Student: The target is an HxlR family DNA-binding transcriptional regulator from Actinomycetes: MGATDHLLCPAAKAMELFDERWTLLVVRELVLGSKRFNELRRQLPEVSPSVLSKRLHRLAITGIVRKSMVDGDVHYVLTEAGRDLRPVVEALGAWGARWLESTDDASARS

The starting antibody Fv, numbered sequentially along each chain, is: VH: EVQLQQSGAELVRPGALVKLSCKASGFTSTRYRIHWVKQRPEQGLELIGWIGMSSGRTIYDPKFQDKASITADTSSNTAYLQLSSLTSEDTAVYYCARNVGYSAKYWGQGTTLTVSS VL: DIKMTQSPSSMSASLGESVTITCKASRDIFLPVSWYQQKPWKSPKTLIYYAYLLLDGVPSRFSGSGSGQDYSLTISSLESDDTATYYCLQSRGSVGTFGSGTKLELK

Computed backbone of the complex, before any changes:
Amino acid sequence: MGATDHLLCPAAKAMELFDERWTLLVVRELVLGSKRFNELRRQLPEVSPSVLSKRLHRLAITGIVRKSMVDGDVHYVLTEAGRDLRPVVEALGAWGARWLESTDDASARS
Amino acid sequence: EVQLQQSGAELVRPGALVKLSCKASGFTSTRYRIHWVKQRPEQGLELIGWIGMSSGRTIYDPKFQDKASITADTSSNTAYLQLSSLTSEDTAVYYCARNVGYSAKYWGQGTTLTVSS
Amino acid sequence: DIKMTQSPSSMSASLGESVTITCKASRDIFLPVSWYQQKPWKSPKTLIYYAYLLLDGVPSRFSGSGSGQDYSLTISSLESDDTATYYCLQSRGSVGTFGSGTKLELK
């Protein structure tokens, strides 16, 4: 009962970005430094190239990631907004490390 | 009671093959890894590799790729470490442990392997 | 391919002192560092995981900290029972790598 005003909630808005599988793990890898597309693929081998490309595109149009030219190659870099996600990813990892026992859920590759 | 029980000490000759076991009991899930750790006398710890007890997926440190084979029998919740072409460098204590690097509360008691002529 | 440089290799300290053991990763590993205590002829015992999470049943005088490449284990108010060898482990890679160990002795 009542209005669904939680759609205006900042956390609900953030979840619109992170509802898709792998999005925060892509951010996590970029917290470790800028990367070329193939470097991200090597760090996230379970993510297909097409899925990774879609995640990077979504992160770019929402202002979390940008492309930068380094020595003639495209690198993906976190924006200021993207870098502010480091504590969020760290907290998620800590919660998962404490409360989730499963370590043998190899994801199917797309 | 949750525990990891390892097989008994082994005394073997060079060139032989040995299979060590690690039986898990009291666990409510198989969605965990069993890690194998080597410790030579008066030396540090080395990770050999691990097996996912649900998936059967194995991962090895490259140093042990041609030395070790990790398997599991999910019906008995038992992981195995097979070591081949044994030399004196394989003389060590071998531990199994659940989820090393995470909340790895459970370690086996260790199995001493002695490779002697 | 992540190296863990653990220091010091050995140390002595007095009862009641606070000591810090460090591990430096060869690159930013984003917190998957754990710490182990091992006494002679015993299995390792997990103290800390995910850089700072204390395993249930471990005394609160043990604490972990760090981020990026630099991680540390601190033992406050040393007790005689703390005489042991301590190891760090990085687990960002698929297998993981132990540090070389730090032998802690009481004066």
């Amino acid at each position: 009962m009542g209005a669904t005003d939680h759609l205006l909630c900042p956390a609900a808005k953030a979840m619109e970005l992170f509802d898709e599988r792998w999005t925060l793990l892509v951010v996590r890898e970029l917290v470790l430094g800028s990367k070329r597309f193939n470097e991200l693929r090597r760090q996230l081998p379970e993510v297909s190239p097409s899925v990774l490309s879609k995640r990077l595109h979504r992160l770019a149009i929402t202002g979390i990631v940008r492309k930068s030219m380094v020595d003639g190659d495209v690198h993906y870099v976190l924006t200021e907004a993207g870098r502010d996600l480091r504590p969020v990813v760290e907290a998620l990892g800590a919660w998962g490390a404490r409360w989730l026992e499963s370590t043998d859920d190899a994801s199917a590759r797309s | 009671e949750v525990q990891l029980q390892q097989s008994g000490a082994e005394l073997v000759r060079p060139g032989a093959l040995v299979k060590l076991s690690c039986k898990a009991s009291g666990f409510t899930s198989t969605r965990y890894r069993i890690h194998w750790v080597k410790q030579r006398p008066e030396q540090g710890l080395e990770l050999i590799g691990w097996i996912g007890m649900s998936s059967g997926r194995t991962i090895y440190d490259p140093k042990f790729q041609d030395k070790a084979s990790i398997t599991a029998d999910t019906s008995s919740n038992t992981a195995y470490l097979q070591l081949s072409s044994l030399t004196s460098e394989d003389t060590a204590v071998y531990y199994c442990a659940r989820n090393v690097g995470y909340s790895a509360k459970y370690w086996g008691q260790g199995t001493t392997l002695t490779v002697s002529s | 391919d992540i190296k863990m440089t653990q220091s010091p290799s050995s140390m002595s300290a007095s009862l009641g002192e606070s000591v810090t053991i460090t591990c430096k990763a060869s690159r930013d590993i984003f917190l998957p560092v754990s710490w182990y205590q091992q006494k002679p002829w015993k299995s390792p015992k997990t103290l800390i995981y995910y850089a700072y999470l204390l395993l249930d049943g471990v005394p609160s005088r043990f604490s972990g900290s760090g981020s990026g490449q630099d991680y540390s284990l601190t033992i406050s108010s040393l007790e005689s029972d703390d005489t042991a060898t301590y190891y760090c482990l990085q687990s960002r890679g698929s297998v993981g790598t132990f540090g070389s160990g730090t032998k802690l002795e009481l004066k």

Tutor: Every structure and effect here comes from a computed prediction of the interface, not a measurement.

Student: How would light R92E with light S94G change engagement with the target?

Tutor: Predicted engagement is about unchanged. In CDR-L3, E92 turns a like-charge encounter with target R28 into a salt bridge, but gives up the arginine's bridge to target E29 and hydrogen bond to Q43. The trade may simply cancel out. Position 94 makes no lasting contact either way. The starting design remains the running best.

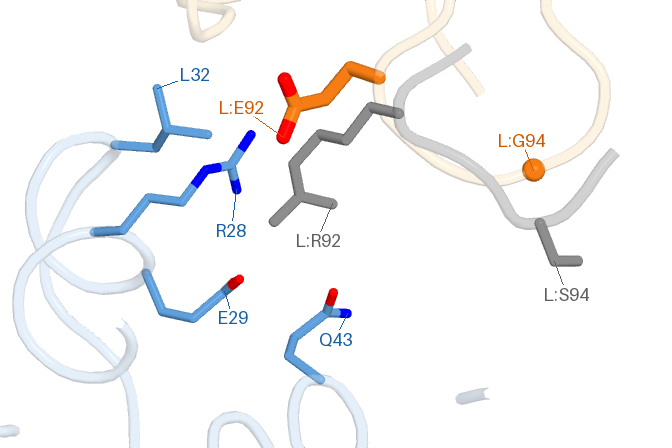
Light R92E and S94G near target R28, E29, L32 and Q43, with old side chains gray, new ones orange and target residues blue. Only one of the repeated predictions is pictured each time, with dashes for its possible hydrogen bonds; only those that persist from model to model count as bonds in the text.

Student: Would heavy S55H with light F30L be a step backward?

Tutor: No, a predicted step forward, and both carry on. In CDR-H2, H55 keeps a hydrogen bond with target D104 and adds packing against it. In CDR-L1, the smaller L30 loses target V89 but still covers V31, L32, R86 and E90. Heavy R33 and Y102 also pick up target D104 and S102, respectively. Either substitution could be responsible.

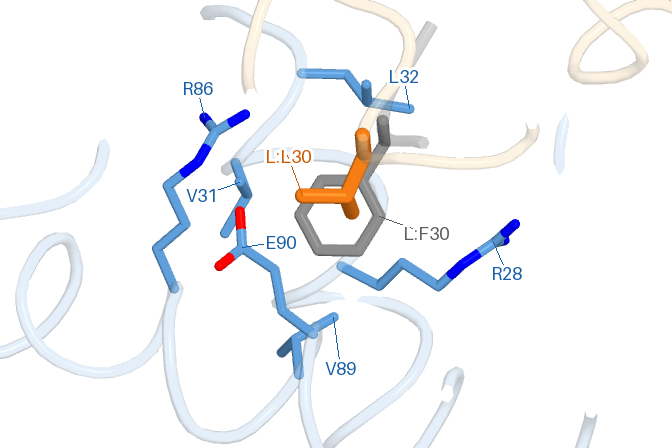
Light F30L beside target V31, L32, R86, V89 and E90.

Student: Can you tell me whether light L30E with light L31Y improves affinity?

Tutor: No, predicted affinity drops sharply, and the model cannot place the binder reliably. Both leucines normally rest against target E90. A glutamate beside that acid and the greasy target V31 and L32 is a plausible culprit, though the bulkier tyrosine may contribute.

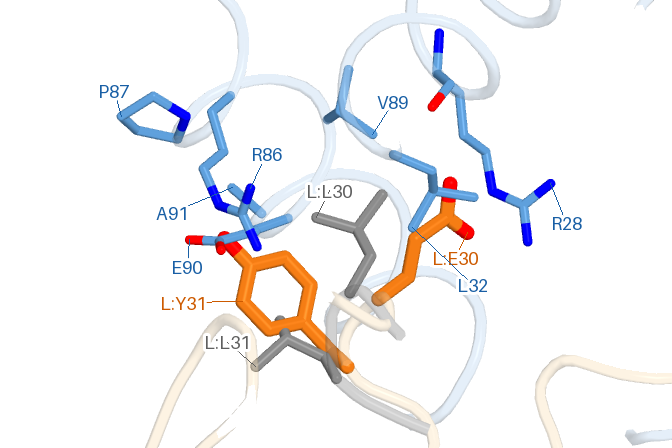
Light L30E and L31Y overlaid on the earlier pose, near target L32, R86 and E90.

Student: What do heavy R31N and light L30I do to the strength of the complex?

Tutor: They weaken the modelled complex. In CDR-H1, the short, neutral N31 loses the salt bridge to target D105 and packing on T103. I30 no longer reaches target R86. The binder shifts, and heavy M53 and H55 each lose a contact with target D104.

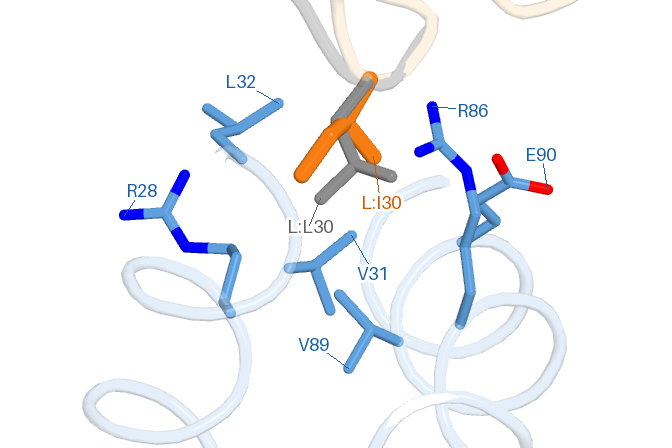
Light L30I beside target V31, L32, R86 and E90.

Student: Does heavy V100K with light R92E improve binding, or is it a liability?

Tutor: It improves predicted binding, giving a new running best. E92 again pairs with target R28, while position 100 in CDR-H3 has no stable contact before or after. Heavy I59 gains target A108, heavy Y102 gains A97, and light I29 gains a backbone hydrogen bond to R86. Since R92E appeared in a neutral variant earlier, the charge swap cannot take sole credit.

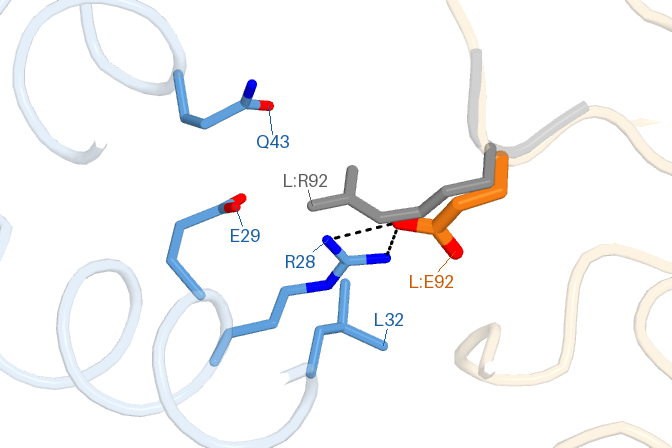
Light R92E near target R28, E29, L32 and Q43.

Student: Quick question: do light Y50S and light E92W make it bind better?

Tutor: No, it is predicted to bind far worse, with no dependable pose. In CDR-L2, Y50 lies across target G93, A94 and A97, small helical residues that leave room for a flat ring. Serine probably cannot cover them, and tryptophan cannot replace the salt bridge to target R28.

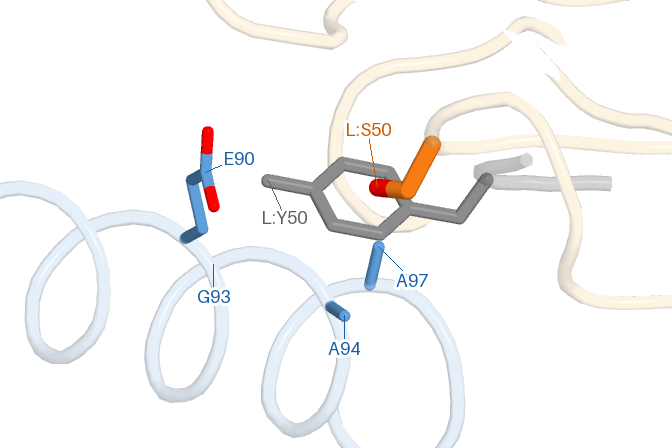
Light Y50S beside target E90, G93, A94 and A97.

Student: How would heavy N99V with heavy Y102G change engagement?

Tutor: Modelled engagement holds steady, so neither is kept. Position 99 has no persistent contact in either form. Glycine removes the tyrosine's packing on target A97 and S102, which suggests those CDR-H3 contacts are dispensable.

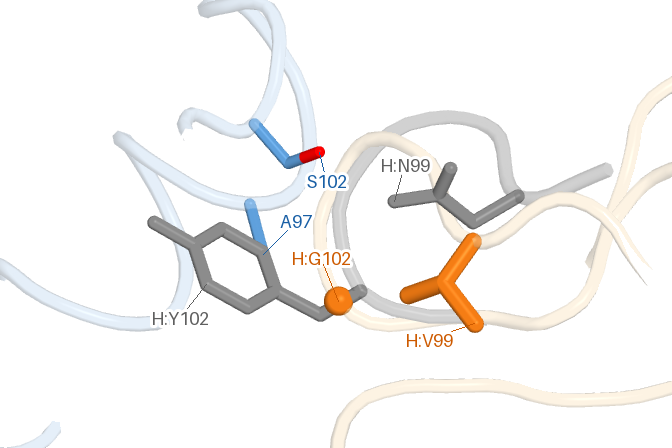
Heavy Y102G and N99V near target A97 and S102.

Student: Would heavy S54G with light L30F be a step backward?

Tutor: Yes, predicted binding worsens greatly. G54 loses both of serine's hydrogen bonds to target D104, and heavy I59 and Y102 lose target A108 and A97. F30 keeps the leucine's contacts and regains target V89. That points toward the missing serine, although leucine may also fit better.

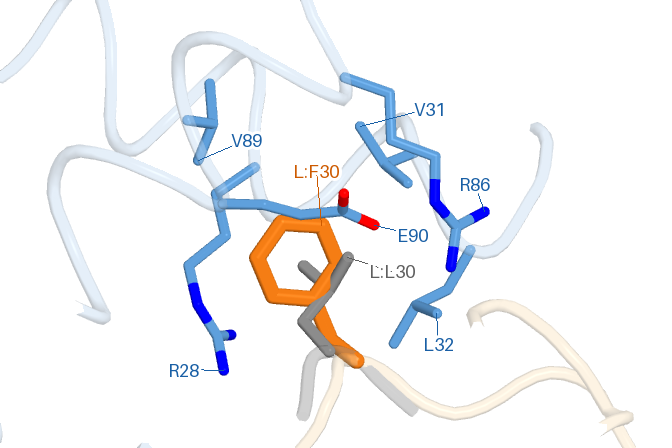
Light L30F beside target R28, V31, L32, R86, V89 and E90.

Student: Does light L53Y with light E92N improve affinity?

Tutor: No, computed affinity falls steeply. Y53 in CDR-L2 meets target A94 and R98 just as leucine does, but the uncharged N92 loses the bridge to target R28 and only grazes R109 and S110. The binder moves, and heavy I59 leaves target A108. The lost charge is the more visible explanation.

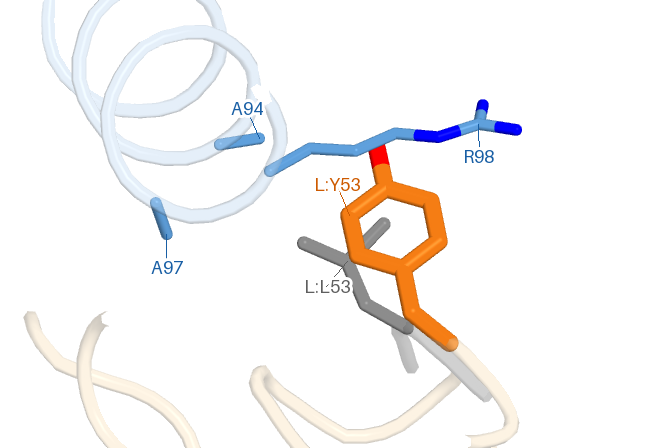
Light L53Y beside target A94, A97 and R98.

Student: What do heavy S54H and light Y50N do to the complex's strength?

Tutor: They weaken it greatly in the prediction, leaving no trustworthy arrangement. Histidine may be too large for serine's spot against target D104, and asparagine lacks the ring that covers target G93, A94 and A97. Their shares cannot be separated.

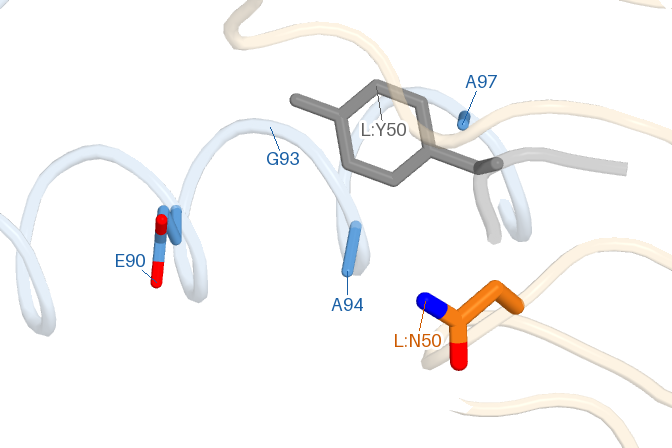
Light Y50N overlaid on the earlier pose, near target E90, G93, A94 and A97.

Student: Is light D28G with light L30Y an improvement or a liability?

Tutor: A large predicted liability. In CDR-L1, G28 drops the salt bridge to target R86 and merely brushes L32. Y30 reaches target V89 but loses L32 and R86, and light I29 loses its bond to R86 too. A new bridge from heavy R98 to target E101 apparently cannot compensate.

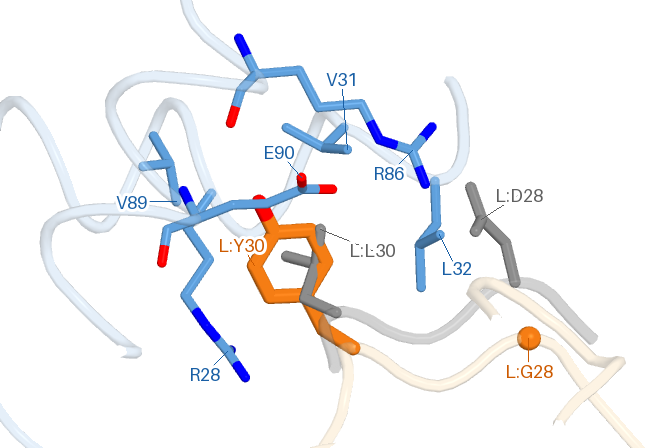
Light L30Y and D28G near target V31, L32, R86 and E90.

Student: Do light G93W and light V95L make it bind better?

Tutor: Yes, predicted binding goes up, and both join the running best. In CDR-L3, tryptophan spreads over target L32, R109 and S110, where glycine holds nothing. Position 95 stays out of steady contact, so the ring is the likelier contributor. Heavy R57, heavy N99 and light R27 also gain contacts along the target's tail, while heavy R31 and Y102 shed some packing.

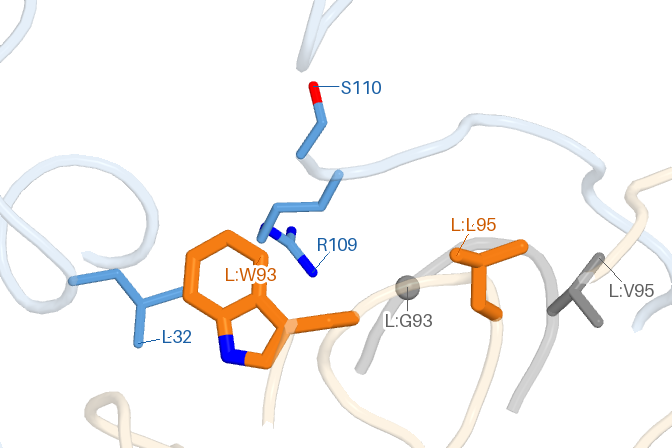
Light G93W and V95L near target L32, R109 and S110.

Student: How would heavy R31K with light W93S change engagement?

Tutor: It weakens predicted engagement. Serine loses all of tryptophan's packing. In the running best, R31 hydrogen-bonds to target T103 and bridges to D104, whereas lysine bridges to D105. The binder repositions, and heavy M53 and S54 lose their bonds to target D104, so keeping the positive charge is not enough in this pairing.

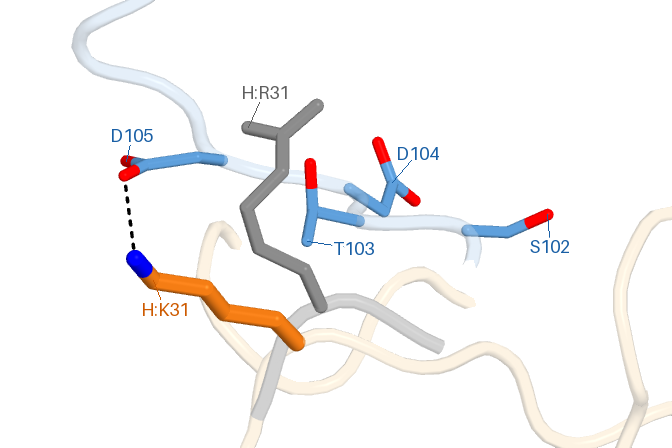
Heavy R31K beside target T103, D104 and D105.

Student: Would heavy Y32F with heavy M53I be a step backward?

Tutor: No, in the prediction it is more like standing still, and neither is kept. Either ring at 32 only skims the target near D104. I53 loses a backbone hydrogen bond to that aspartate, perhaps tolerably because its neighbors still hold it.

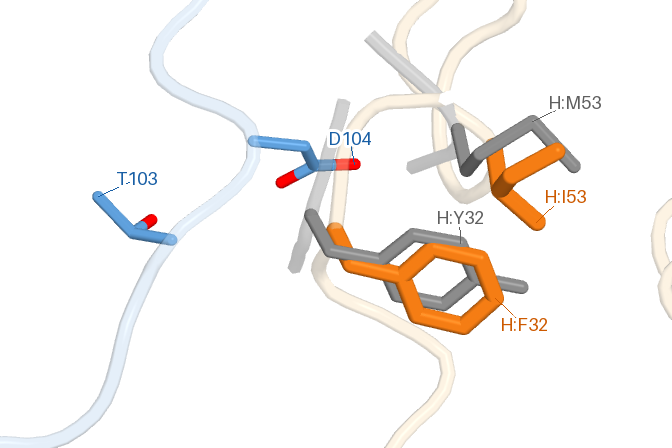
Heavy Y32F and M53I near target T103 and D104.

Student: Does heavy Y32F with light S94G improve affinity?

Tutor: No, predicted affinity is steady, and the running best stays. F32 again hardly meets target D104. G94 gains a backbone hydrogen bond with target R109 while light R27 loses one to S110, possibly an even exchange.

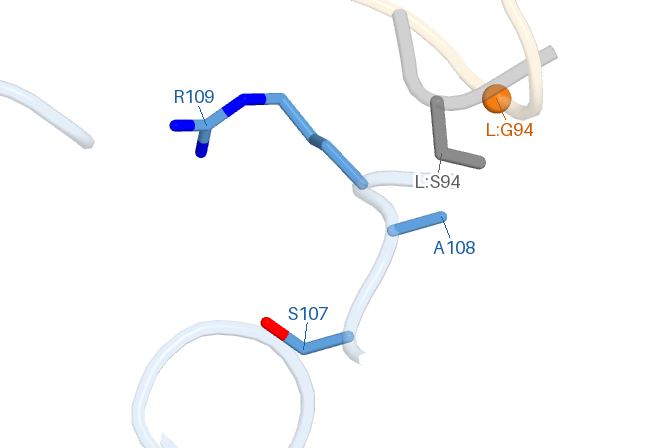
Light S94G near target S107, A108 and R109.

Student: What do heavy S54I and light L30Y do to the complex's strength?

Tutor: They weaken the computed complex severely, and no convincing pose emerges. Isoleucine has no hydroxyl to offer target D104, and tyrosine may crowd the leucine's patch around target L32 and R86. Either could upset the fit.

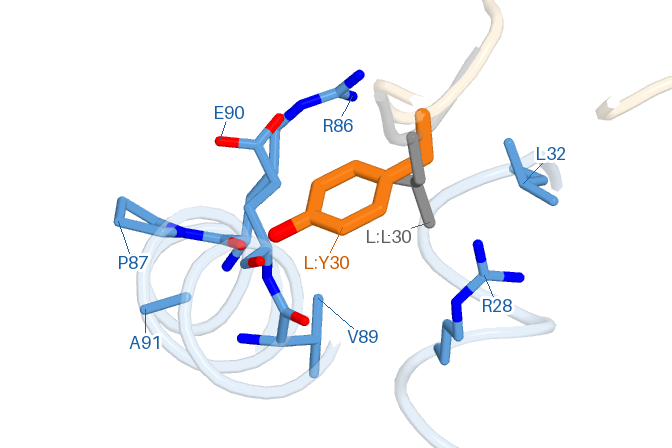
Light L30Y overlaid on the earlier pose, near target L32, R86 and E90.

Student: Is heavy G52Y with light D28L an improvement or a liability?

Tutor: A predicted liability. L28 packs against target V31 and L32 but cannot form the bridge to R86. In CDR-H2, Y52 loses glycine's faint touch on target D104, and heavy R31, R33 and M53 lose contacts with that residue too, perhaps because the ring crowds the site.

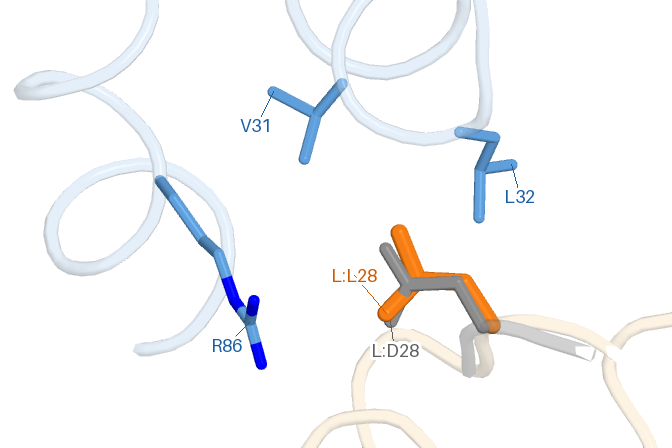
Light D28L beside target V31, L32 and R86.

Student: Which design is best overall, and what does this target want?

Tutor: The best carries heavy S55H and V100K with light F30L, R92E, G93W and V95L. Its interface is confidently modelled, and it is predicted to bind far better than the start: VH: EVQLQQSGAELVRPGALVKLSCKASGFTSTRYRIHWVKQRPEQGLELIGWIGMSHGRTIYDPKFQDKASITADTSSNTAYLQLSSLTSEDTAVYYCARNKGYSAKYWGQGTTLTVSS VL: DIKMTQSPSSMSASLGESVTITCKASRDILLPVSWYQQKPWKSPKTLIYYAYLLLDGVPSRFSGSGSGQDYSLTISSLESDDTATYYCLQSEWSLGTFGSGTKLELK

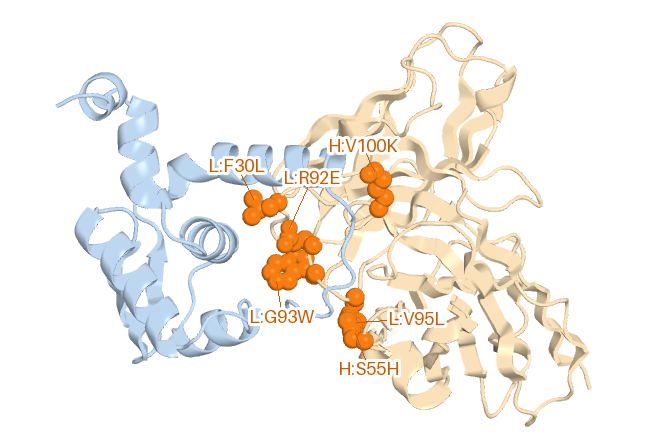
The final complex, with the target pale blue, the binder pale orange and side chains that differ from the start as orange spheres.

Tutor: On the target's helices, the predictions favor acids at light 28 and 92, facing target R86 and R28. They favor leucine at light 30 against target V31 and L32, tyrosine at light 50 over the small helical residues, and tryptophan at light 93 between target L32 and the tail.

Around the tail's D104, they favor arginine at heavy 31, a small hydrogen-bonding serine at heavy 54 and histidine at heavy 55. Heavy 32, 53, 99 and 102 and light 94 look more tolerant.

They argue against neutralizing either acid, shrinking the rings at light 50 and 93, putting glutamate or tyrosine at light 30, adding bulk at heavy 52, or replacing heavy S54. Because the substitutions come in pairs, each individual preference remains an inference.